The starting design is an antibody Fv, made of a VH and a VL domain, modelled against the epsilon subunit of a bacterial F0F1 ATP synthase. Residues are numbered sequentially along each chain, not by an antibody convention.

Target: MKTRVLTIYEKLFEGEAKEVILPGCDGEVCVLDFHQPFLYRLRSGYVKLRTASSAMPGQERNIFIKDGVAALQDNSLDILVEG

Starting design: VH: QVQLQQSGPGLVKPSGTLSLTCAVSGASISSHYSLSWVRQSPGRGLEWIGGIIYNGITKYSPSLKSRVTMSVDQPKNQFSLHLTSVTAADTAVYYCARLEQFRSYWGQGTLVTVSS VL: DIQLTQSPSSLSVSVGDRVTITCRASQAISLLLAWYQQKPGKAPKLLLYAAAFLSSGVPSRFSGSGSGTDFTLTISSLQPEDFATYYCQHLSPDQFFGGGTKVEIK

Structure prediction before any mutation:
Amino acid sequence: MKTRVLTIYEKLFEGEAKEVILPGCDGEVCVLDFHQPFLYRLRSGYVKLRTASSAMPGQERNIFIKDGVAALQDNSLDILVEG
Amino acid sequence: QVQLQQSGPGLVKPSGTLSLTCAVSGASISSHYSLSWVRQSPGRGLEWIGGIIYNGITKYSPSLKSRVTMSVDQPKNQFSLHLTSVTAADTAVYYCARLEQFRSYWGQGTLVTVSS
Amino acid sequence: DIQLTQSPSSLSVSVGDRVTITCRASQAISLLLAWYQQKPGKAPKLLLYAAAFLSSGVPSRFSGSGSGTDFTLTISSLQPEDFATYYCQHLSPDQFFGGGTKVEIK
Repeated sequence: MKTRVLTIYEKLFEGEAKEVILPGCDGEVCVLDFHQPFLYRLRSGYVKLRTASSAMPGQERNIFIKDGVAALQDNSLDILVEG
Repeated sequence: QVQLQQSGPGLVKPSGTLSLTCAVSGASISSHYSLSWVRQSPGRGLEWIGGIIYNGITKYSPSLKSRVTMSVDQPKNQFSLHLTSVTAADTAVYYCARLEQFRSYWGQGTLVTVSS
Repeated sequence: DIQLTQSPSSLSVSVGDRVTITCRASQAISLLLAWYQQKPGKAPKLLLYAAAFLSSGVPSRFSGSGSGTDFTLTISSLQPEDFATYYCQHLSPDQFFGGGTKVEIK
């Protein structure tokens, strides 16, 4: 799915991700391709991204956030963060 | 709890410099997300003047850019506005604000009148 | 620069009415939009963030929708304390406000 991690000032990530793990208020939430649309409030923790484009399978990027919101629509995931 | 307390003169002479200070309590100004000055002329809408983050990166409204500066005094936890060459059009209530994606904190507002 | 256009600029309404205010961005801004309420002599108060999430203590009669360019604030049944001016704001380095919508008693 097309994934963006955004602050007010910059894009912390923009690219295709196979799996995104979100620090949801009730625990970690796993988002895969073609997940149903949603709008979630996030808590402090890590946004964990795994990309399909890595020559090293299992490559992962972790972005610490203090706060956030995640929106999925039309297989595009926007993650608005502070932190 | 985060609180913003404004100070500065409420009367400024034409062609002078408007100077306001915002003291932040309950959080460090070193926060990643922004401090802003916003003004409102009598009976009119909100106008963003500009903002600054902890490390001195600033952005100013294009209409005011040539006359405005902002600064942070990190040891005092204070955020300041300077607007030069003021005219009657700069008469407004001035607010300092911490404007984050998911919350905001506002000062009490300061009416600044530009008059001789 | 991103411009925000609010409509209408003012409304004359009665208690109990459904109120709808729109905000249009000149370019897509994702969910980077906030709604504020301001009463005379007071600082603006955050109502909604990320287009649709209620700020703490905001009554459920307020709701927000939209993404991209077209956004709506709705008050399902107007209360006496809701007579105020409402502003949209995009959250970018510019942080500009819409022109405001004054909601007045009819």

All structures and effects described here come from computation, and none has been measured experimentally.

The Fv sits across several strands of the target and the loop carrying I8 and Y9. In CDR-H3, VH Q101 and F102 cover target I8, D67 to V69 and L80 to E82. VH R103 forms a salt bridge with target D67 but lies near the like-charged R41, and VH E100 is similarly close to target E82. VH S34, VH I53 and VL P93 surround target Y9. VL L32, A50 and F53 lie against a patch that includes target L39, V69 and L80, while VL S30 and Y49 hydrogen-bond to target D78 and R41, respectively.

The first candidate, VH F102K, is predicted to be unfavorable for binding. The phenylalanine spans target D67 to V69 and L80 to E82, whereas the lysine makes only a salt bridge to D67. The pose shifts, and although new VL contacts appear, VH Q101 loses its hold on target I8 and V81. An ion pair probably cannot repay the loss of so much nonpolar contact. The starting design remains the running best.

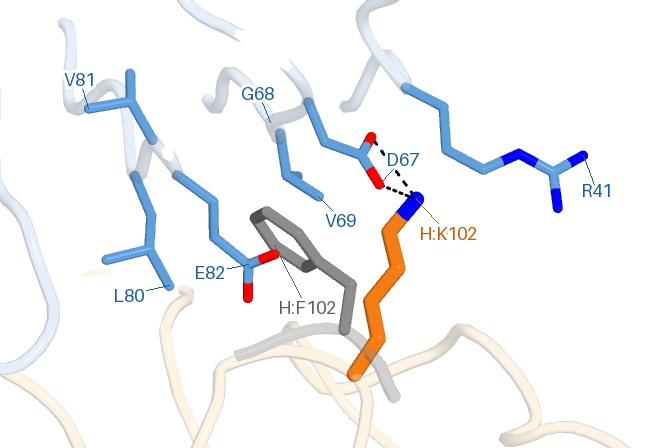
VH F102K is shown with target R41, D67 to V69 and L80 to E82, with the old side chain in gray, the new one in orange and target residues in blue. In every panel, a dashed line is a polar contact in that particular model; the description keeps to bonds found in a majority of the models.

The VL Y49Q variant is expected to bind less tightly than the running best. This framework tyrosine both rests against target R41 and hydrogen-bonds to it. Glutamine can also form hydrogen bonds, but it keeps no stable contact, perhaps because it lacks the reach and flat face of the ring. The mutation is dropped.

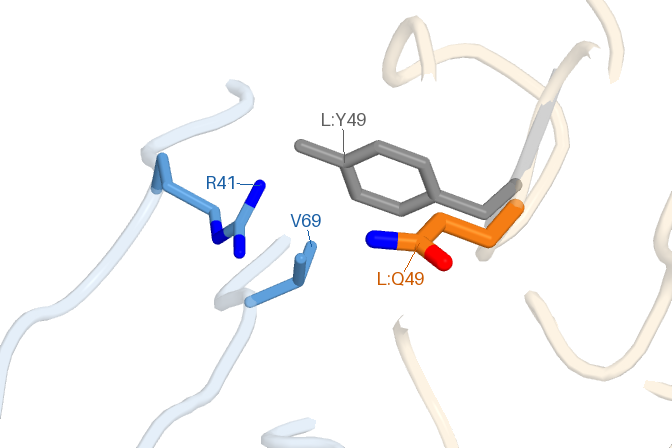
VL Y49Q is shown with target R41 and V69.

The VH Y33F + VH Q101L variant is predicted to bind more strongly than the running best. VH L101 keeps the glutamine's contacts with target I8, L80 and E82, including the backbone hydrogen bond to E82, and gives up the hydrogen bond to the V81 backbone. VH residue 33 goes from grazing target Y9 and E82 to making no lasting contact. Leucine plausibly suits the nonpolar I8 and L80, although the two mutations are not separated. Both are carried forward.

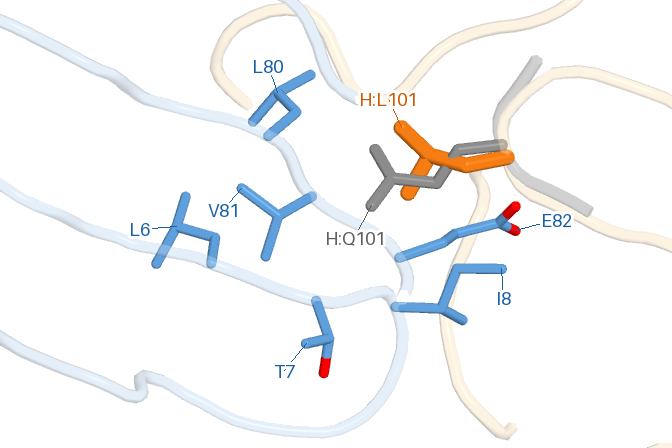
VH Q101L is shown with target L6 to I8 and L80 to E82.

For VH F102L + VL P93A, the prediction in a word is better. Both side chains become smaller: VH L102 retains target D67 and E82 but leaves G68 and V69, and VL A93 retains target Y9 but leaves I8. These lost contacts do not explain the gain, but the result suggests that VH position 102 needs no aromatic ring. The pair joins the running best.

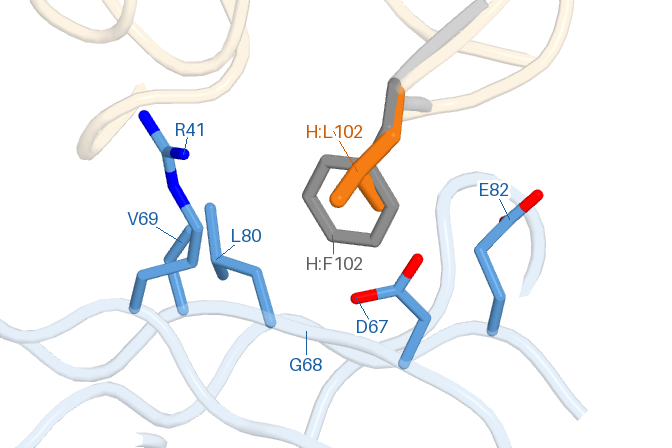
VH F102L is shown with target R41, D67 to V69, L80 and E82.

Evaluated next is VH L101R + VL Y49H, which severely hurts predicted binding. Beforehand, VH L101 lies against target I8 and L80 to E82, and VL Y49 hydrogen-bonds to target R41. Afterwards, the complex cannot be placed reliably, so the new contacts are unknown. A charge beside nonpolar residues and a shorter ring facing R41 could each be responsible. Neither mutation is kept.

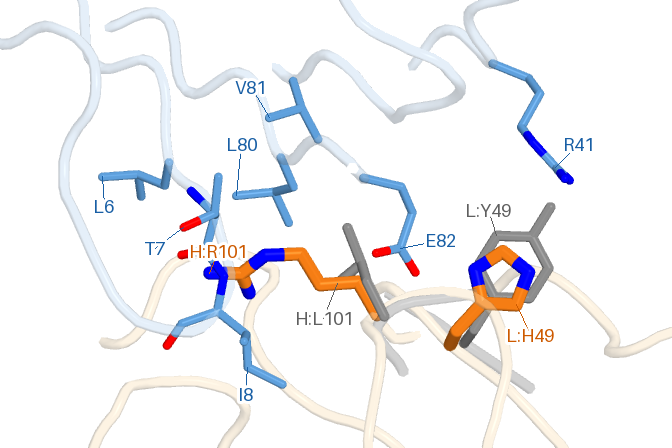
VH L101R + VL Y49H is shown with target L6 to I8, R41 and L80 to E82.

The binder next receives VH L101Q + VL L91Q, and the computed outcome is a decline in binding. The restored VH Q101 touches target I8 and makes a backbone hydrogen bond to E82, but loses the leucine's contacts with L80 and V81. VL Q91 only brushes target I8, where the leucine sat firmly. Together, the results suggest that this area prefers hydrocarbon to amides, even though VL A93 gains a backbone hydrogen bond to target I8. Both leucines stay.

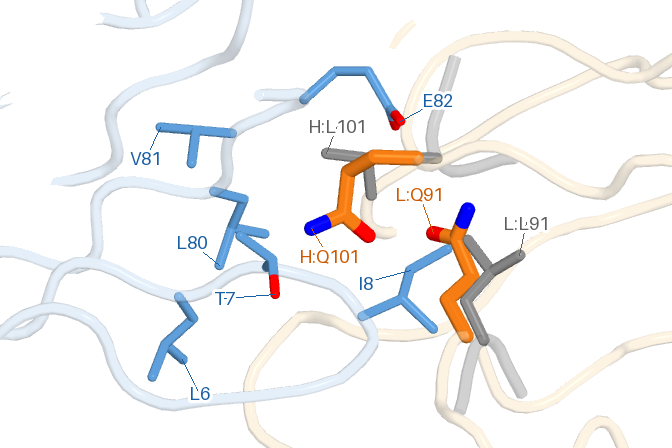
VH L101Q + VL L91Q is shown with target L6 to I8 and L80 to E82.

VH E100G + VL S55A is predicted to be neutral for binding. Glycine removes the negative charge near target E82, and VL residue 55 has no regular contact in either form. VH H32 gains contacts with target T7 and G83, while VH L101 loses target V81 and E82, and VL A50 loses target V69. The gains and losses may cancel, and the running best is unchanged.

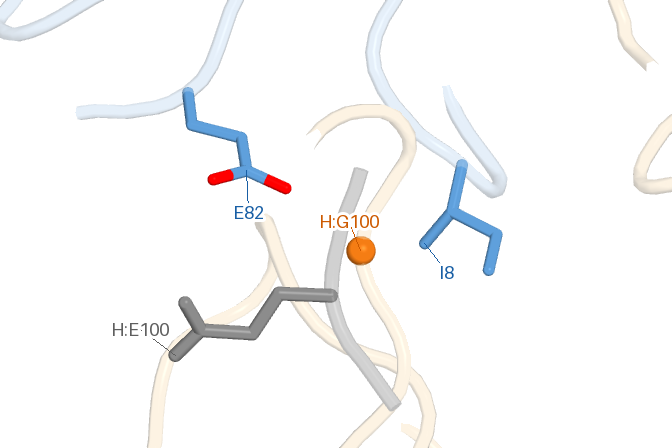
VH E100G is shown with target I8 and E82.

On its own, VH E100G is expected to bind about as tightly as the running best. The like-charge pairing again disappears, leaving a glycine that only skims target I8 and E82. VH L101 moves from target V81 and E82 toward L6 and T7, and VH F33 meets target E82. Either the repulsion costs little, or relieving it is offset by the rearrangement. The glutamate is retained.

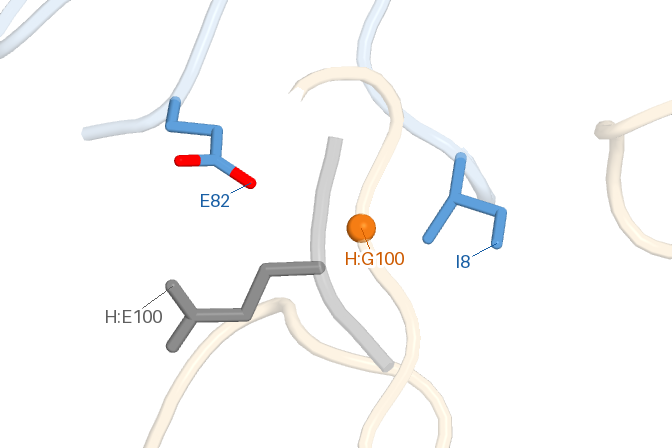
VH E100G, as a single mutation, is shown with target I8 and E82.

The VH L99F variant is expected to show stronger binding than the running best. The leucine makes only marginal contact with target I8, and the phenylalanine only marginal contact with I8 and Y9. VH L101 and L102 both stop resting against target E82. The contacts do not account for the improvement, though the larger ring might support CDR-H3 from within the Fv. This candidate becomes the running best.

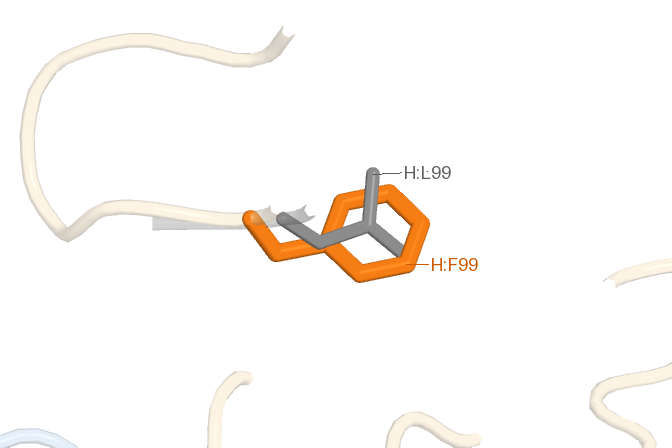
VH L99F is shown with no target residue close enough to be drawn.

The predicted verdict on VH I53Y + VL L31W is much worse. VH Y53 contacts target Y9, as the isoleucine did. VL W31 turns glancing contacts with target L39, A71 and L80 into firm ones with L39, A71 and D78. Added contact is thus no guarantee of a better fit, and either large ring might crowd its site. Both mutations are discarded.

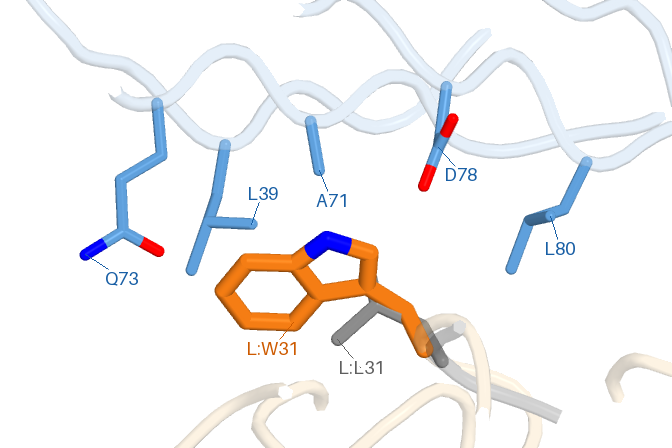
VL L31W is shown with target L39, A71, Q73, D78 and L80.

When VL L31W + VL L91R is evaluated, modelled binding suffers greatly. The tryptophan now presses against target L39, A71, D78 and L80. The arginine largely gives up the leucine's contact with target I8, which VL L32 also loses. As with glutamine, a polar side chain at VL position 91 seems poorly matched to I8. Tryptophan at VL position 31 has now accompanied two large declines, but it is not tested alone. The running best stands.

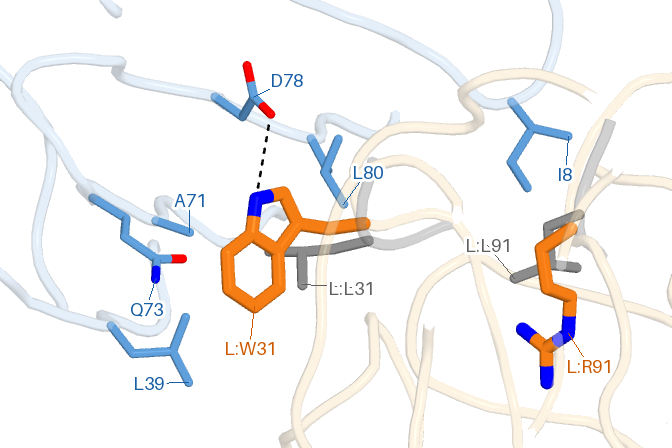
VL L31W + VL L91R is shown with target I8, L39, A71, Q73, D78 and L80.

With the mutations VH Y54F + VL A50F, the computed outcome is a steep decline. In the running best, VH Y54 lies against target Y9 and VL A50 against target V69, but the variant yields no trustworthy arrangement. A ring may not fit where a methyl group already meets V69, although the lost tyrosine hydroxyl cannot be excluded as a cause. Neither change is adopted.

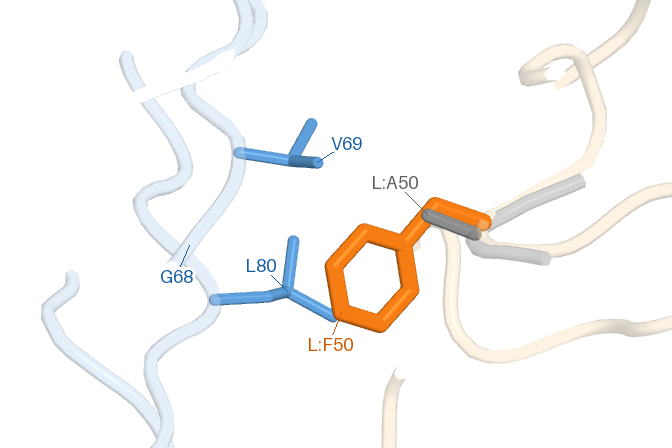
VL A50F is shown with target G68, V69 and L80.

VH I29V + VH R103H is neutral for predicted binding. VH residue 29 has no consistent target contact before or after. VH H103 loses the salt bridge to target D67, but also escapes the positive charge of target R41, so the two effects may balance. The running best keeps its isoleucine and arginine.

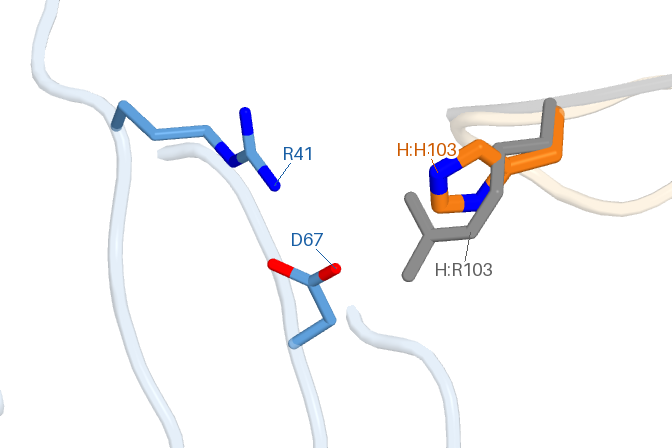
VH R103H is shown with target R41 and D67.

The VL S30G variant is expected to bind far less tightly than the running best. The serine's hydrogen bond to target D78 disappears, and the glycine makes no contact in its place. VL L32 also loses target I8 and L80, and VL L91 loses target I8. The small hydroxyl probably anchors CDR-L1 and helps position these leucines, and glycine may further loosen the loop. The serine is kept.

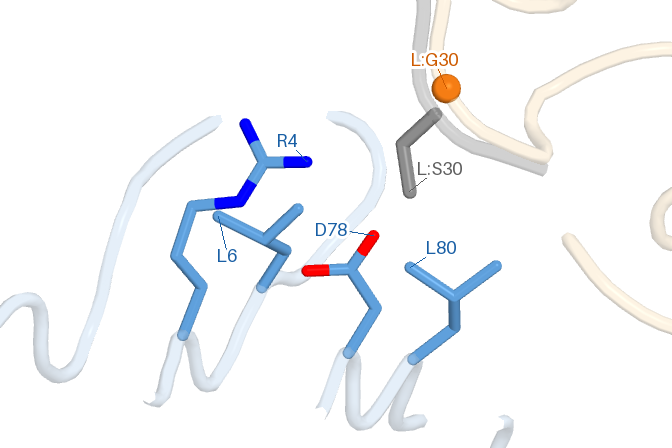
VL S30G is shown with target R4, L6, D78 and L80.

The VL S30Y + VL F53L variant is predicted to show much weaker binding than the running best. VL Y30 lies against target R4, L6 and D78 but lacks the hydrogen bond to D78. VL L53 keeps target L39 and V69 but loses Y40, and the hydrogen bond from VH S34 to target Y9 also breaks. The result is consistent with a need for serine at VL position 30, although the smaller residue at VL position 53 may contribute. The pair is not carried forward.

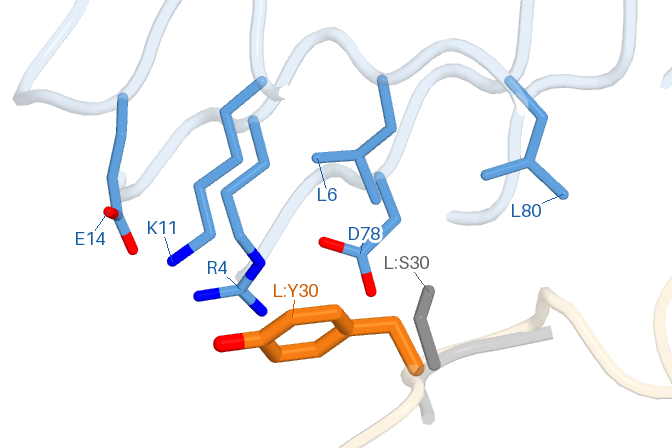
VL S30Y is shown with target R4, L6, K11, E14, D78 and L80.

The overall best design carries VH Y33F + VH L99F + VH Q101L + VH F102L + VL P93A. It is predicted to bind far better than the starting design, and its interface is modelled with confidence.

Final design: VH: QVQLQQSGPGLVKPSGTLSLTCAVSGASISSHFSLSWVRQSPGRGLEWIGGIIYNGITKYSPSLKSRVTMSVDQPKNQFSLHLTSVTAADTAVYYCARFELLRSYWGQGTLVTVSS VL: DIQLTQSPSSLSVSVGDRVTITCRASQAISLLLAWYQQKPGKAPKLLLYAAAFLSSGVPSRFSGSGSGTDFTLTISSLQPEDFATYYCQHLSADQFFGGGTKVEIK

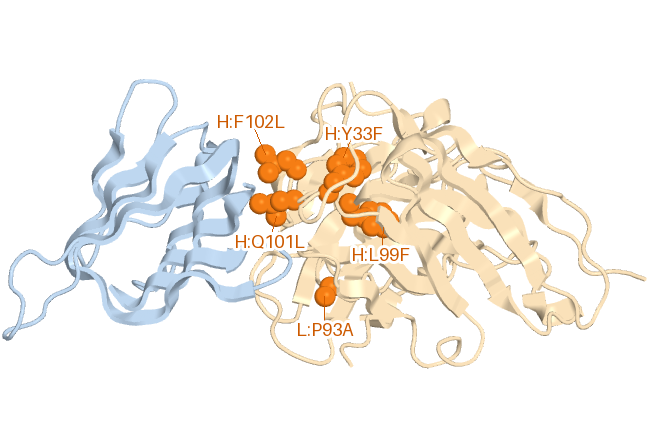
The whole final complex is shown with the target in pale blue, the binder in pale orange and the side chains that differ from the start as orange spheres.

For this target, the predictions favor a nonpolar center held by a few well-placed hydrogen bonds. Leucines at VH 101, VL 32 and VL 91 cover the patch around target I8 and L80, and VH 102 does well as a leucine beside target R41 and D67. VL A50 and F53 meet the surface around target V69, while VH S34, VH I53, VH Y54 and VL A93 enclose target Y9. Phenylalanine is preferred to leucine at VH 99 despite little direct contact. The best-supported polar anchors are VL S30 to target D78 and VL Y49 to target R41, whereas the charges at VH 100 and 103 appear dispensable. The predictions argue against losing either anchor or placing lysine at VH 102. Less certainly, because the mutations come in pairs, they also disfavor polar or charged side chains at VH 101 and VL 91, and bulky rings at VL 30, 31 and 50.